# Mutating a minibinder against an SMI1/KNR4 family protein

The starting design was a 64-residue minibinder with four strands and a short C-terminal helix, modelled against an SMI1/KNR4 family protein from an uncultured Oscillibacter species.

Target sequence: MDYLNWIQKMVTVRDEMRSLDSEKLYRYYPPNKGCSAEDIFQVENRLKITMDSQYAEFLKCADGWREFFASISLLGTRELISGPDMEMAKELLKIVHPLNPQLGFAEDELLPIAVDEVGACFFVITPPINGENGEVIWFAGQEVERYDSFDRFLSAILQYNIDDLEESFKGQESK

Starting binder: MLEIYPPSDEIPKSRIVSIEAEMIIIDEGDRETRIIIQTFRDEDGREATVIVIIRFREDDRRRR

Here is the predicted structure of the unmutated complex.
């Protein structure tokens, strides 16, 4: 996937949404500056994981993105290592994991990658295995949706933003 | 589209010890709405309810 092109499409959609969001339903932040390969290496060492290659390559283009989908923030290298979002997501995962016994992954195999401000929604990525990228799983108390790869997750997030723009701001009465 | 409604009560600041979640799925033909009602309980016994509303369009491919 061309991540710079995806970022530009997202910025275009979110900028148009902001111009139409007279009620300020959402907040709008720019993507963070991309990280270095060294930043990725430090995350892997601190967390003792192998990071999914698609996620890692994306972070080199944008190292997280605050509230890139509704109130949900994509975590970057700094948030992955520490901070309130990761702490909250890990606590919620401890609670949610036993409620989903057919998930197919141990709790410590799941890495939080996106979370909303109050913890009602979060996303995890599964470990990359045998040269295959991990899946992304959307939780809101239980599994909502699953994406075959980080790239498929990004494609879905862009489409959700496009759908929001078309339905909520351009094409229907707000109520 | 995704809406998250904070309750009139704040989400507890103490450690969350349990979540009860109920999902209601409404199939409208050209879209699917999921309403997820989550009740968070902290270690002091305080509760907060958060409602998540997700509207999927028919065109969204959710295979796998």
């Amino acid at each position: 996937m061309d991540y710079l092109n995806w970022i530009q499409k997202m910025v275009t959609v979110r900028d148009e949404m902001r111009s139409l969001d007279s009620e300020k339903l959402y907040r709008y932040y720019p993507p963070n500056k991309g990280c270095s390969a060294e930043d990725i290496f430090q995350v892997e060492n601190r967390l003792k994981i192998t990071m999914d290659s698609q996620y890692a390559e994306f972070l080199k283009c944008a190292d997280g993105w605050r509230e890139f989908f509704a109130s949900i923030s994509l975590l970057g290298t700094r948030e992955l290592i520490s901070g309130p979002d990761m702490e909250m997501a890990k606590e919620l995962l401890k609670i949610v994991h036993p409620l989903n016994p057919q998930l197919g992954f141990a709790e410590d195999e799941l890495l939080p990658i996106a979370v909303d401000e109050v913890g009602a929604c979060f996303f995890v990525i599964t470990p990359p295995i045998n040269g295959e990228n991990g899946e992304v799983i959307w939780f809101a108390g239980q599994e909502v949706e699953r994406y075959d790869s980080f790239d498929r997750f990004l494609s879905a997030i862009l489409q959700y933003n496009i759908d929001d723009l078309e339905e909520s701001f351009k094409g229907q009465e707000s109520k | 589209m995704l809406e998250i409604y904070p309750p009139s009560d704040e989400i507890p600041k103490s450690r969350i010890v349990s979540i009860e979640a109920e999902m209601i799925i409404i199939d409208e033909g050209d879209r699917e709405t999921r309403i997820i009602i989550q009740t968070f309980r902290d270690e002091d016994g305080r509760e907060a309810t958060v409602i998540v509303i997700i509207r999927f369009r028919e065109d969204d491919r959710r295979r796998r």

The binder's strands lay across a largely nonpolar surface. Its Leu2 sat among target Phe69, Ala70, Ile72, Cys121 and Trp138, while its Ile54 and Phe56 covered target Trp138 and Val144. Binder Gln38 hydrogen-bonded to the target's backbone, and Arg31 and Arg57 paired with target Glu167. Below, mutated positions always belong to the binder, and the residues they contact to the target.

Every structure and effect on binding described here came from computation, not experiment.

## p.Ile4Asn and p.Phe40Tyr

Ile4, on the first strand, packed against target Asp116 and Ala120, while Phe40, on the third, grazed Leu92, Gly119 and Ala120. The mutations likely disfavored complex formation, and strongly, so the starting design stayed.

Tyr40 hydrogen-bonded to the Gly119 backbone, but Asn4 only brushed Asp116. Losing the nonpolar cover over Ala120 may have outweighed the new bond.

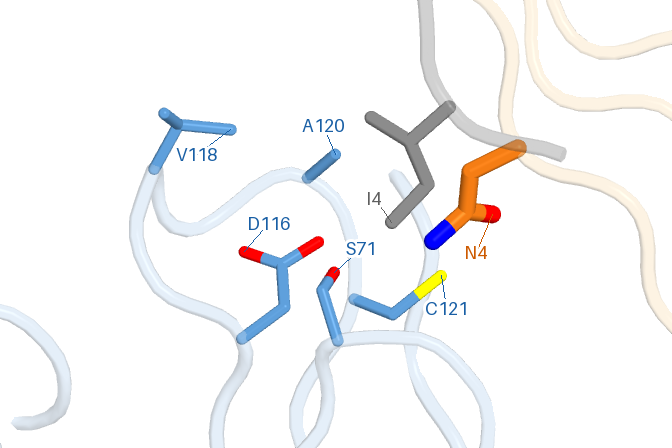
The p.Ile4Asn site with target Asp116 and Ala120; in close-ups, the old side chain is gray, the new one orange and target residues blue. These views use one predicted model apiece and draw its polar contacts as dashes; the discussion ignores those that don't recur across predictions.

## p.Lys13Val and p.Arg63Phe

Neither Lys13, in a loop, nor Arg63, in the helix, had a steady target contact. With these mutations, predicted affinity was gained, and the variant became the best design so far.

Val13 packed on target Met88, Glu91 and Leu92, and Phe63 on Tyr147, Ser155, Ala156 and Gln159. The backbone of binder Arg62 also hydrogen-bonded to target Arg152. Two idle charged residues had become nonpolar contacts, and either or both could explain the gain.

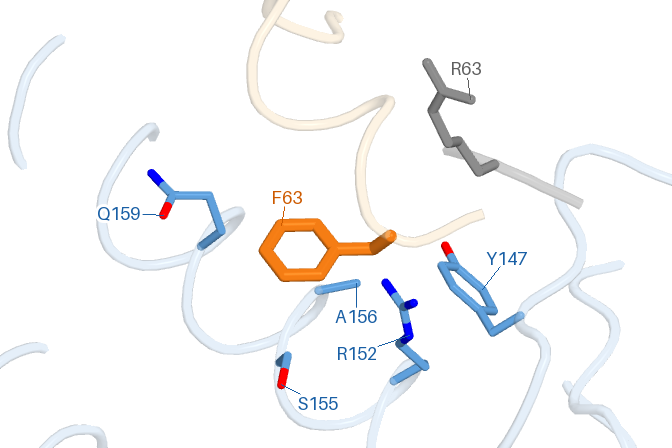
The p.Arg63Phe site with target Tyr147, Ala156 and Gln159, the old binder laid onto the new pose.

## p.Ala21Val, p.Glu22Lys and p.Ile54Val

On the second strand, Ala21 rested on target Gly141 and Glu22 skimmed Gln142; on the fourth, Ile54 covered Trp138 and Val144. Against the best design so far, predicted binding was judged equivalent, and nothing was kept.

Val21 added Gln142, Lys22 made no steady contact, and the shorter Val54 lost Val144. Small gains and losses may have cancelled.

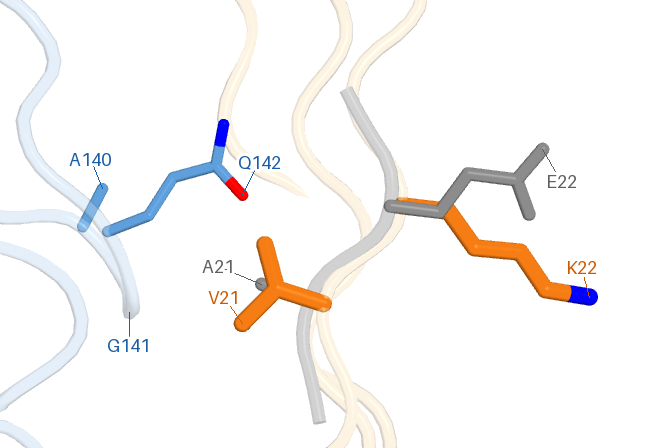
The p.Ala21Val and p.Glu22Lys sites with target Gly141 and Gln142.

## p.Ser18Asp and p.Phe56Leu

Ser18 lay at the fringe of target Ile95, whereas Phe56 packed on Trp138, Val144, Glu145 and Tyr160. The computed effect was unfavorable, and the pair was dropped.

Asp18 remained peripheral, and Leu56 lost Trp138 and Val144. Leucine was probably too small to span this partly aromatic patch.

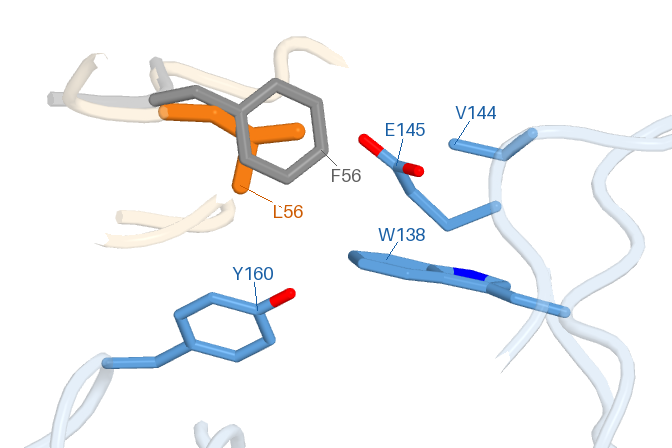
The p.Phe56Leu site with target Trp138, Val144 and Tyr160.

## p.Ile36Met, p.Gln38Leu and p.Arg64Pro

Ile36 and Gln38 both packed on target Ala140, with Gln38 also hydrogen-bonding to the backbone of Ala120 and Gly141. Terminal Arg64 formed a salt bridge with Glu145. Together the mutations likely disfavored association and were discarded.

Met36 added Gln142 and Leu38 packed on Ala120 and Ala140, but leucine's side chain cannot hydrogen-bond, and Pro64 lost the salt bridge. Extra packing apparently did not replace those polar contacts.

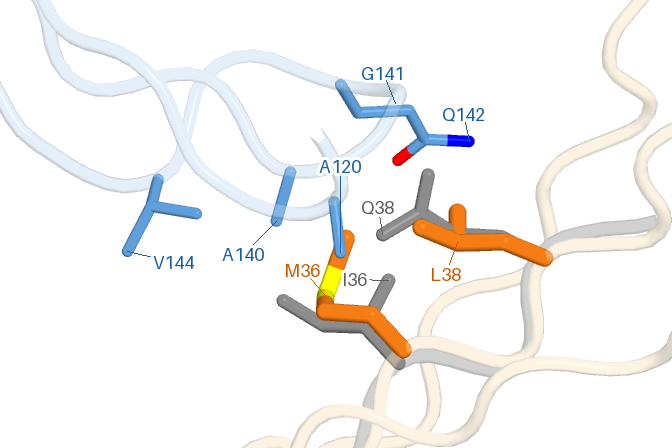
The p.Gln38Leu and p.Ile36Met sites with target Ala120, Ala140 and Gln142.

## p.Glu10Ile, p.Met23Thr and p.Asp60Tyr

Glu10 brushed target Val118, Met23 packed on Gln142 and Val144, and Asp60 lay against Tyr160, near the like-charged Asp163. Predicted affinity was neither gained nor lost, so the best design so far stood.

Ile10 had no steady partner, Thr23 traded packing for a hydrogen bond to Gln142, and Tyr60 only grazed Glu145. Relief of charge repulsion may have offset the lost packing.

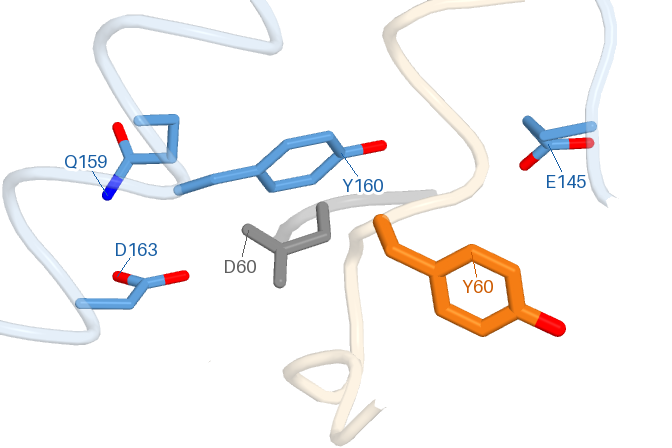
The p.Asp60Tyr site with target Glu145, Tyr160 and Asp163.

## p.Leu2Phe and p.Glu22Gln

Leu2 nestled among target Phe69, Ala70, Ile72 and Trp138, while Glu22 hardly reached Gln142. The variant's modelled binding was judged worse, and it was set aside.

Gln22 stayed marginal. Phe2 added Cys121 and a backbone hydrogen bond to target Tyr26, but binder Met1, Val52 and Ile54 lost packing on Asp164, Cys121 and Val144, respectively. The larger ring may have displaced its neighbors.

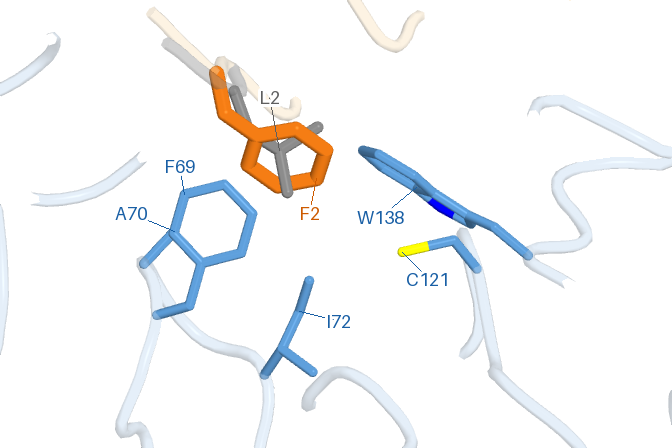
The p.Leu2Phe site with target Phe69, Ile72, Cys121 and Trp138.

## p.Phe40Thr, p.Phe56Asn and p.Phe63Ile

Phe40 skimmed target Gly119, Phe56 covered the patch around Trp138 and Tyr160, and Phe63 lay on Tyr147 and the helix bearing Ala156. The predicted effect was strongly unfavorable, and none was retained.

Thr40 made no steady contact, Asn56 merely grazed Tyr160, and Ile63 kept the helix but lost Tyr147. Stripping the packing at position 56 was plausibly the largest cost, consistent with the earlier leucine variant.

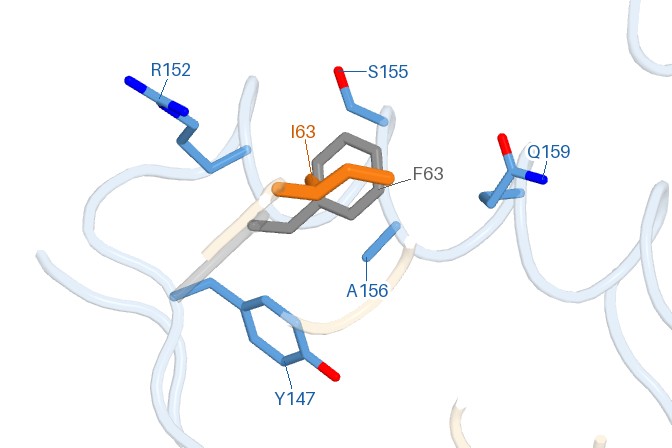
The p.Phe63Ile site with target Tyr147, Arg152 and Ala156.

## p.Gln38Leu, p.Ile54Leu and p.Phe63Arg

Gln38 hydrogen-bonded to the target backbone, Ile54 covered Trp138 and Val144, and Phe63 packed around Ala156. These mutations likely disfavored complex formation and were not adopted.

Leu54 kept its partners, but Leu38 again lacked the hydrogen bonds and the restored Arg63 found no steady contact. Binder Ile4 also slipped off target Ala120. Any of these losses could have contributed.

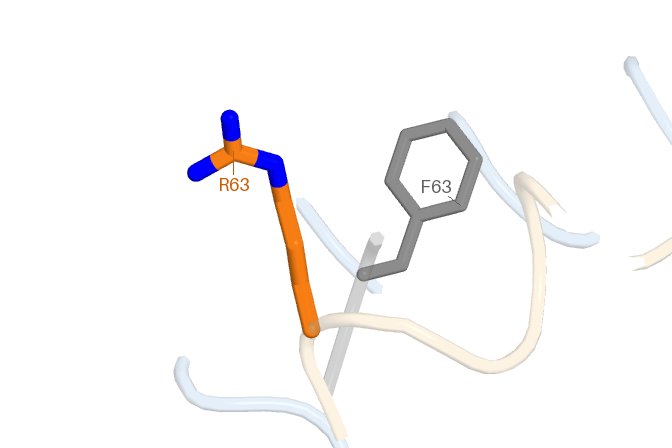
The p.Phe63Arg site, the old binder laid onto the new pose, with no target residue close enough to draw.

## p.Leu2Phe and p.Ile36Thr

Leu2 occupied the site around target Phe69 and Trp138, and Ile36 rested on Ala140. Predicted affinity fell with this pair, leaving the best design so far unchanged.

Thr36 still reached Ala140. Phe2 made the same new contacts as before, and binder Met1 and Val52 again lost their packing. The repetition suggested crowding, although p.Leu2Phe was never tested alone.

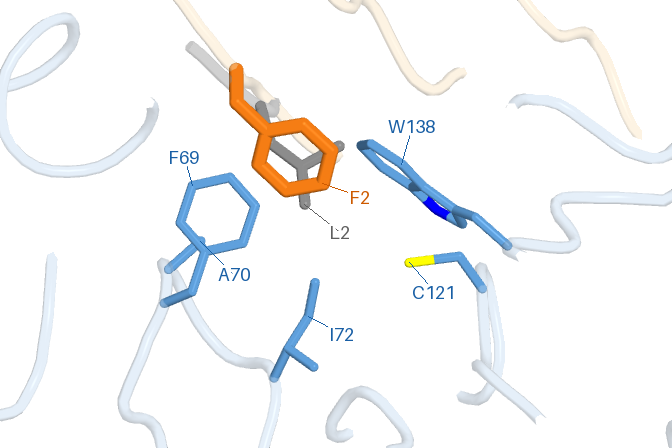
The p.Leu2Phe site with target Phe69, Ala70, Cys121 and Trp138.

## p.Val17Tyr, p.Ile36Val and p.Arg57Lys

Val17 brushed target Ile95, Ile36 packed on Ala140, and Arg57 lay against Asp163 and Glu167, forming a salt bridge with the latter. Computed binding was judged worse, and the variant was dropped.

Tyr17 had no steady contact, Val36 kept Ala140, and Lys57 bridged to both acids. These contacts did not readily explain the decline.

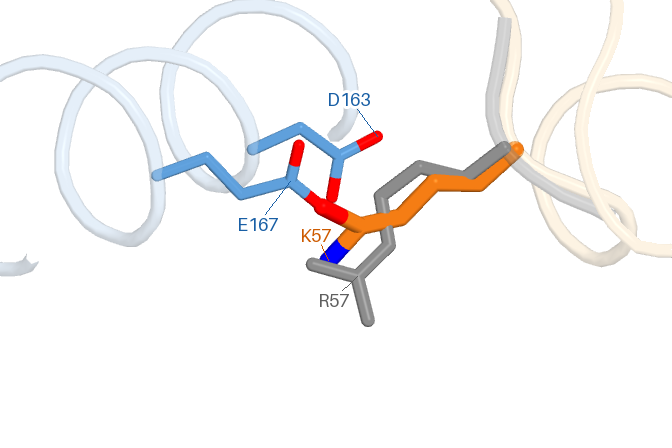
The p.Arg57Lys site with target Asp163 and Glu167.

## p.Ser18Ile and p.Ala21Asp

Ser18 just reached target Ile95, and Ala21 sat on Gly141. The modelled effect was strongly unfavorable, so neither was kept.

Ile18 found no steady partner, while Asp21 hydrogen-bonded to the Gln142 backbone. The binder gained contacts with Val118, but its Val13, Ile16 and Gln38 lost packing on Met88, Ile95 and Ala140, respectively. A carboxylate pressed against the target loop may have been costly to desolvate and shifted the fit.

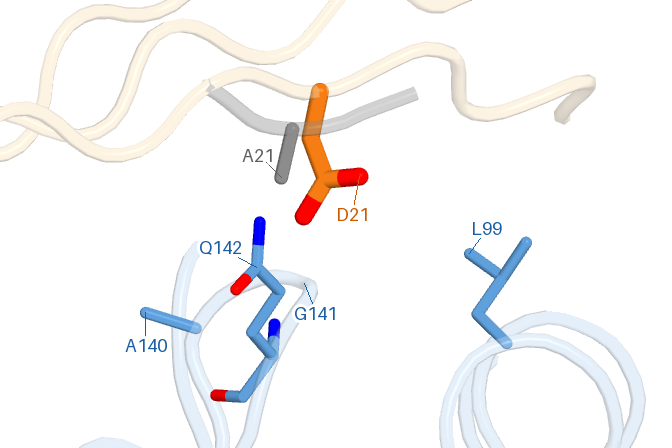
The p.Ala21Asp site with target Leu99, Gly141 and Gln142.

## p.Ala21Thr and p.Val50Ile

Ala21 packed on target Gly141, and Val50, on the fourth strand, grazed Ala120. The mutations likely left complex formation unaffected and were not carried forward.

Thr21 added Gln142, as valine had, while Ile50 only skimmed Val118 and Ala120. Position 21 seemed to tolerate small, uncharged side chains.

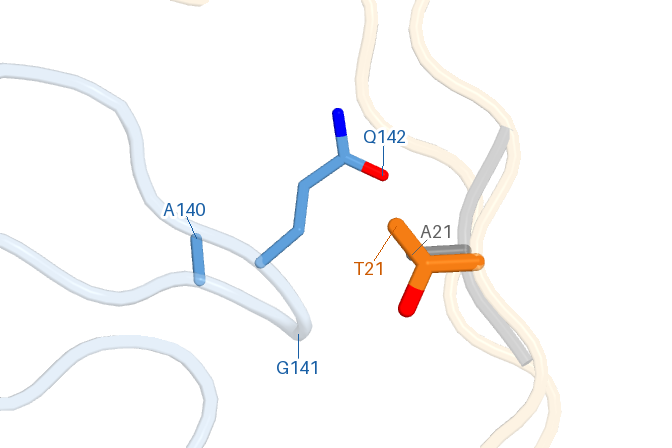
The p.Ala21Thr site with target Ala140, Gly141 and Gln142.

## p.Met1Lys and p.Arg57Lys

Met1 packed on target Asp164 and hydrogen-bonded to it through its backbone, while Arg57 paired with Glu167. Predicted affinity rose, making this the best design so far.

Lys1 hydrogen-bonded to Ser168, and Lys57 preserved arginine's contacts. An added positive charge beside this acidic helix may have helped. Since Lys57 had also appeared in a poorer variant, Lys1 was the likelier contributor, though it was not isolated.

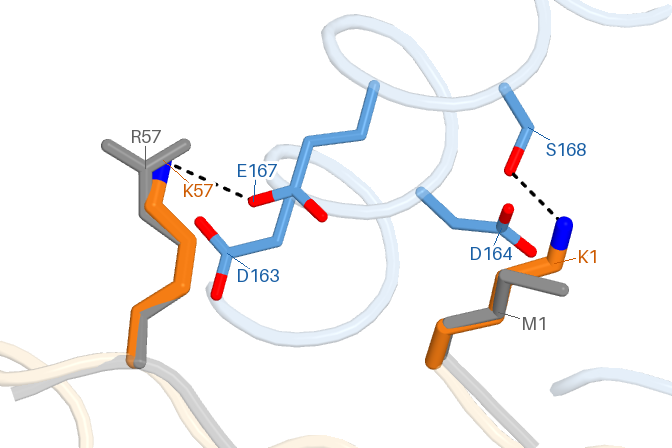
The p.Arg57Lys and p.Met1Lys sites with target Asp163, Asp164, Glu167 and Ser168.

## p.Ile4Leu and p.Val17Thr

Ile4 packed on target Asp116 and Ala120, and Val17 lay at the edge of Ile95. The variant's predicted binding was judged worse, and both mutations were discarded.

Thr17 remained marginal. Leu4 kept Asp116 but lost Ala120, although binder Val50 now packed there. As asparagine had also lost that contact, isoleucine's branched shape may matter alongside its hydrophobicity.

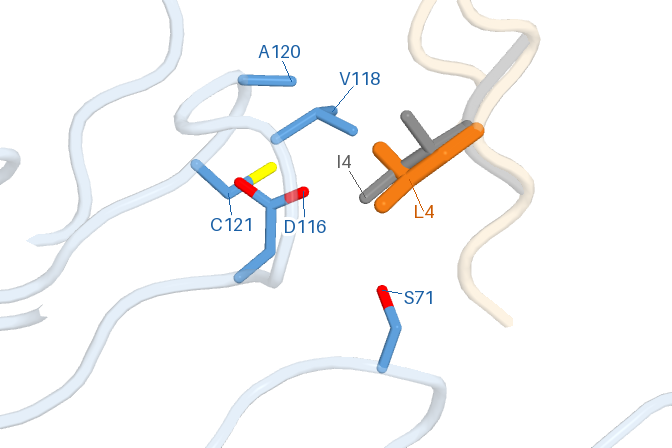
The p.Ile4Leu site with target Asp116 and Ala120.

## p.Phe40Arg, p.Val50Ile and p.Asp59Gly

Phe40 and Val50 only grazed target Gly119 and Ala120, respectively, and Asp59 had no steady contact. The computed effect was favorable, and the variant became the best design so far.

Arg40 hydrogen-bonded to the backbone of Val118 and Gly119, and Ile50 packed on Ala120. Gly59 remained uninvolved, while binder Gln38 gained packing on Ala120 and a bond to the Ala140 backbone. Arginine suits exposed carbonyls, which may explain the gain, though the three contributions could not be separated.

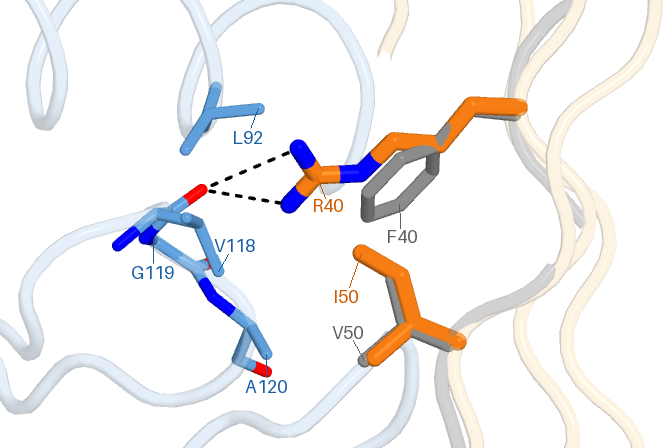
The p.Phe40Arg and p.Val50Ile sites with target Val118, Gly119 and Ala120.

## p.Ile25Thr and p.Glu43Lys

Neither Ile25, on the second strand, nor Glu43, in a loop, steadily touched the target. The pair likely made no difference to complex formation and was not kept.

Both replacements also stayed clear of the interface, presumably why even a charge reversal mattered little.

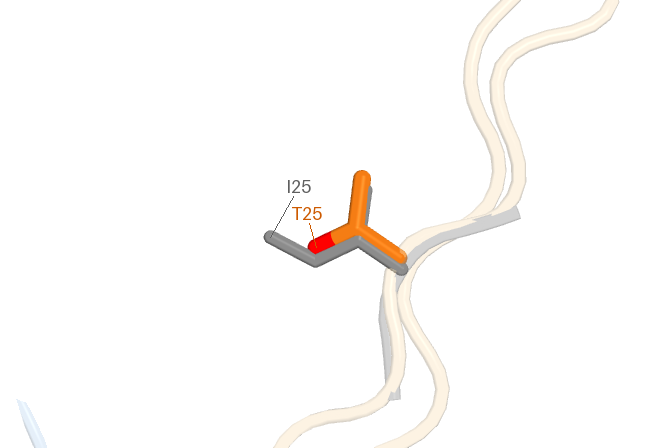
The p.Ile25Thr site, with no target residue close enough to draw.

## p.Ile25Thr and p.Arg62Phe

Ile25 lacked a steady partner, and Arg62, in the helix, brushed target Arg152. Predicted affinity was neither gained nor lost, and the best design so far remained.

Thr25 again made no steady contact. Phe62 hydrogen-bonded to Arg152 through its backbone, which needs no particular side chain, so the ring apparently added little.

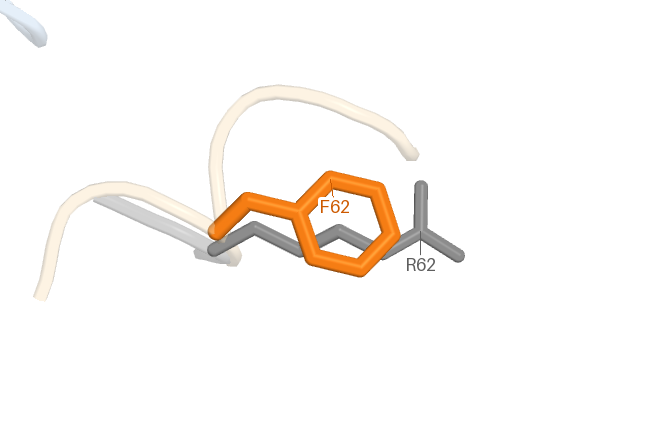
The p.Arg62Phe site, with no target residue close enough to draw.

## The final design and what the predictions favor

The overall best design carried p.Met1Lys, p.Lys13Val, p.Phe40Arg, p.Val50Ile, p.Arg57Lys, p.Asp59Gly and p.Arg63Phe. Its predicted binding was far better than that of the start, with a confidently modelled interface.

Final binder: KLEIYPPSDEIPVSRIVSIEAEMIIIDEGDRETRIIIQTRRDEDGREATIIVIIRFKEGDRRFR

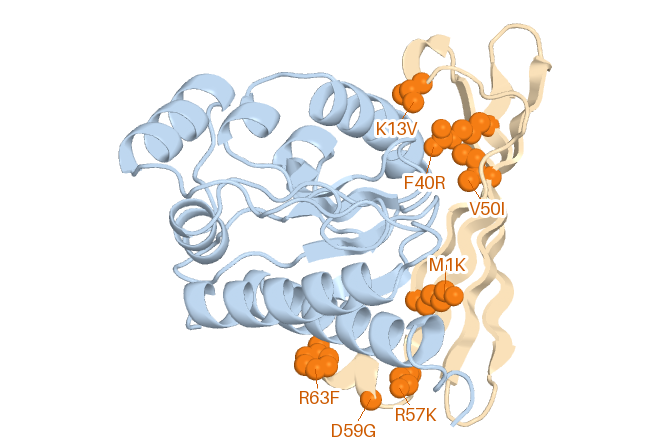
The final complex, with the target pale blue, the binder pale orange and side chains that differ from the start as orange spheres.

Because mutations always came in groups, preferences at single positions remain inferences. The predictions favor a well-fitted nonpolar center: binder Leu2 beside target Phe69 and Ile72, Ile4 and Ile50 on Ala120, Ile36 on Ala140, and Ile54 and aromatic Phe56 over Trp138 and Val144. Nonpolar Val13 and Phe63 extend the interface onto the target helices, although Phe63 packed only on Ala156 in the final model.

Where the target exposes loop backbone, the predictions favor hydrogen-bond donors, namely binder Gln38 and Arg40. Along the acidic helix bearing target Asp163, Asp164 and Glu167, they favor positive residues at binder positions 1, 31 and 57.

They argue against a bulkier residue at binder position 2, replacing Ile4, shrinking Phe56, leucine at 38 and a carboxylate at 21, where small, uncharged side chains fit best.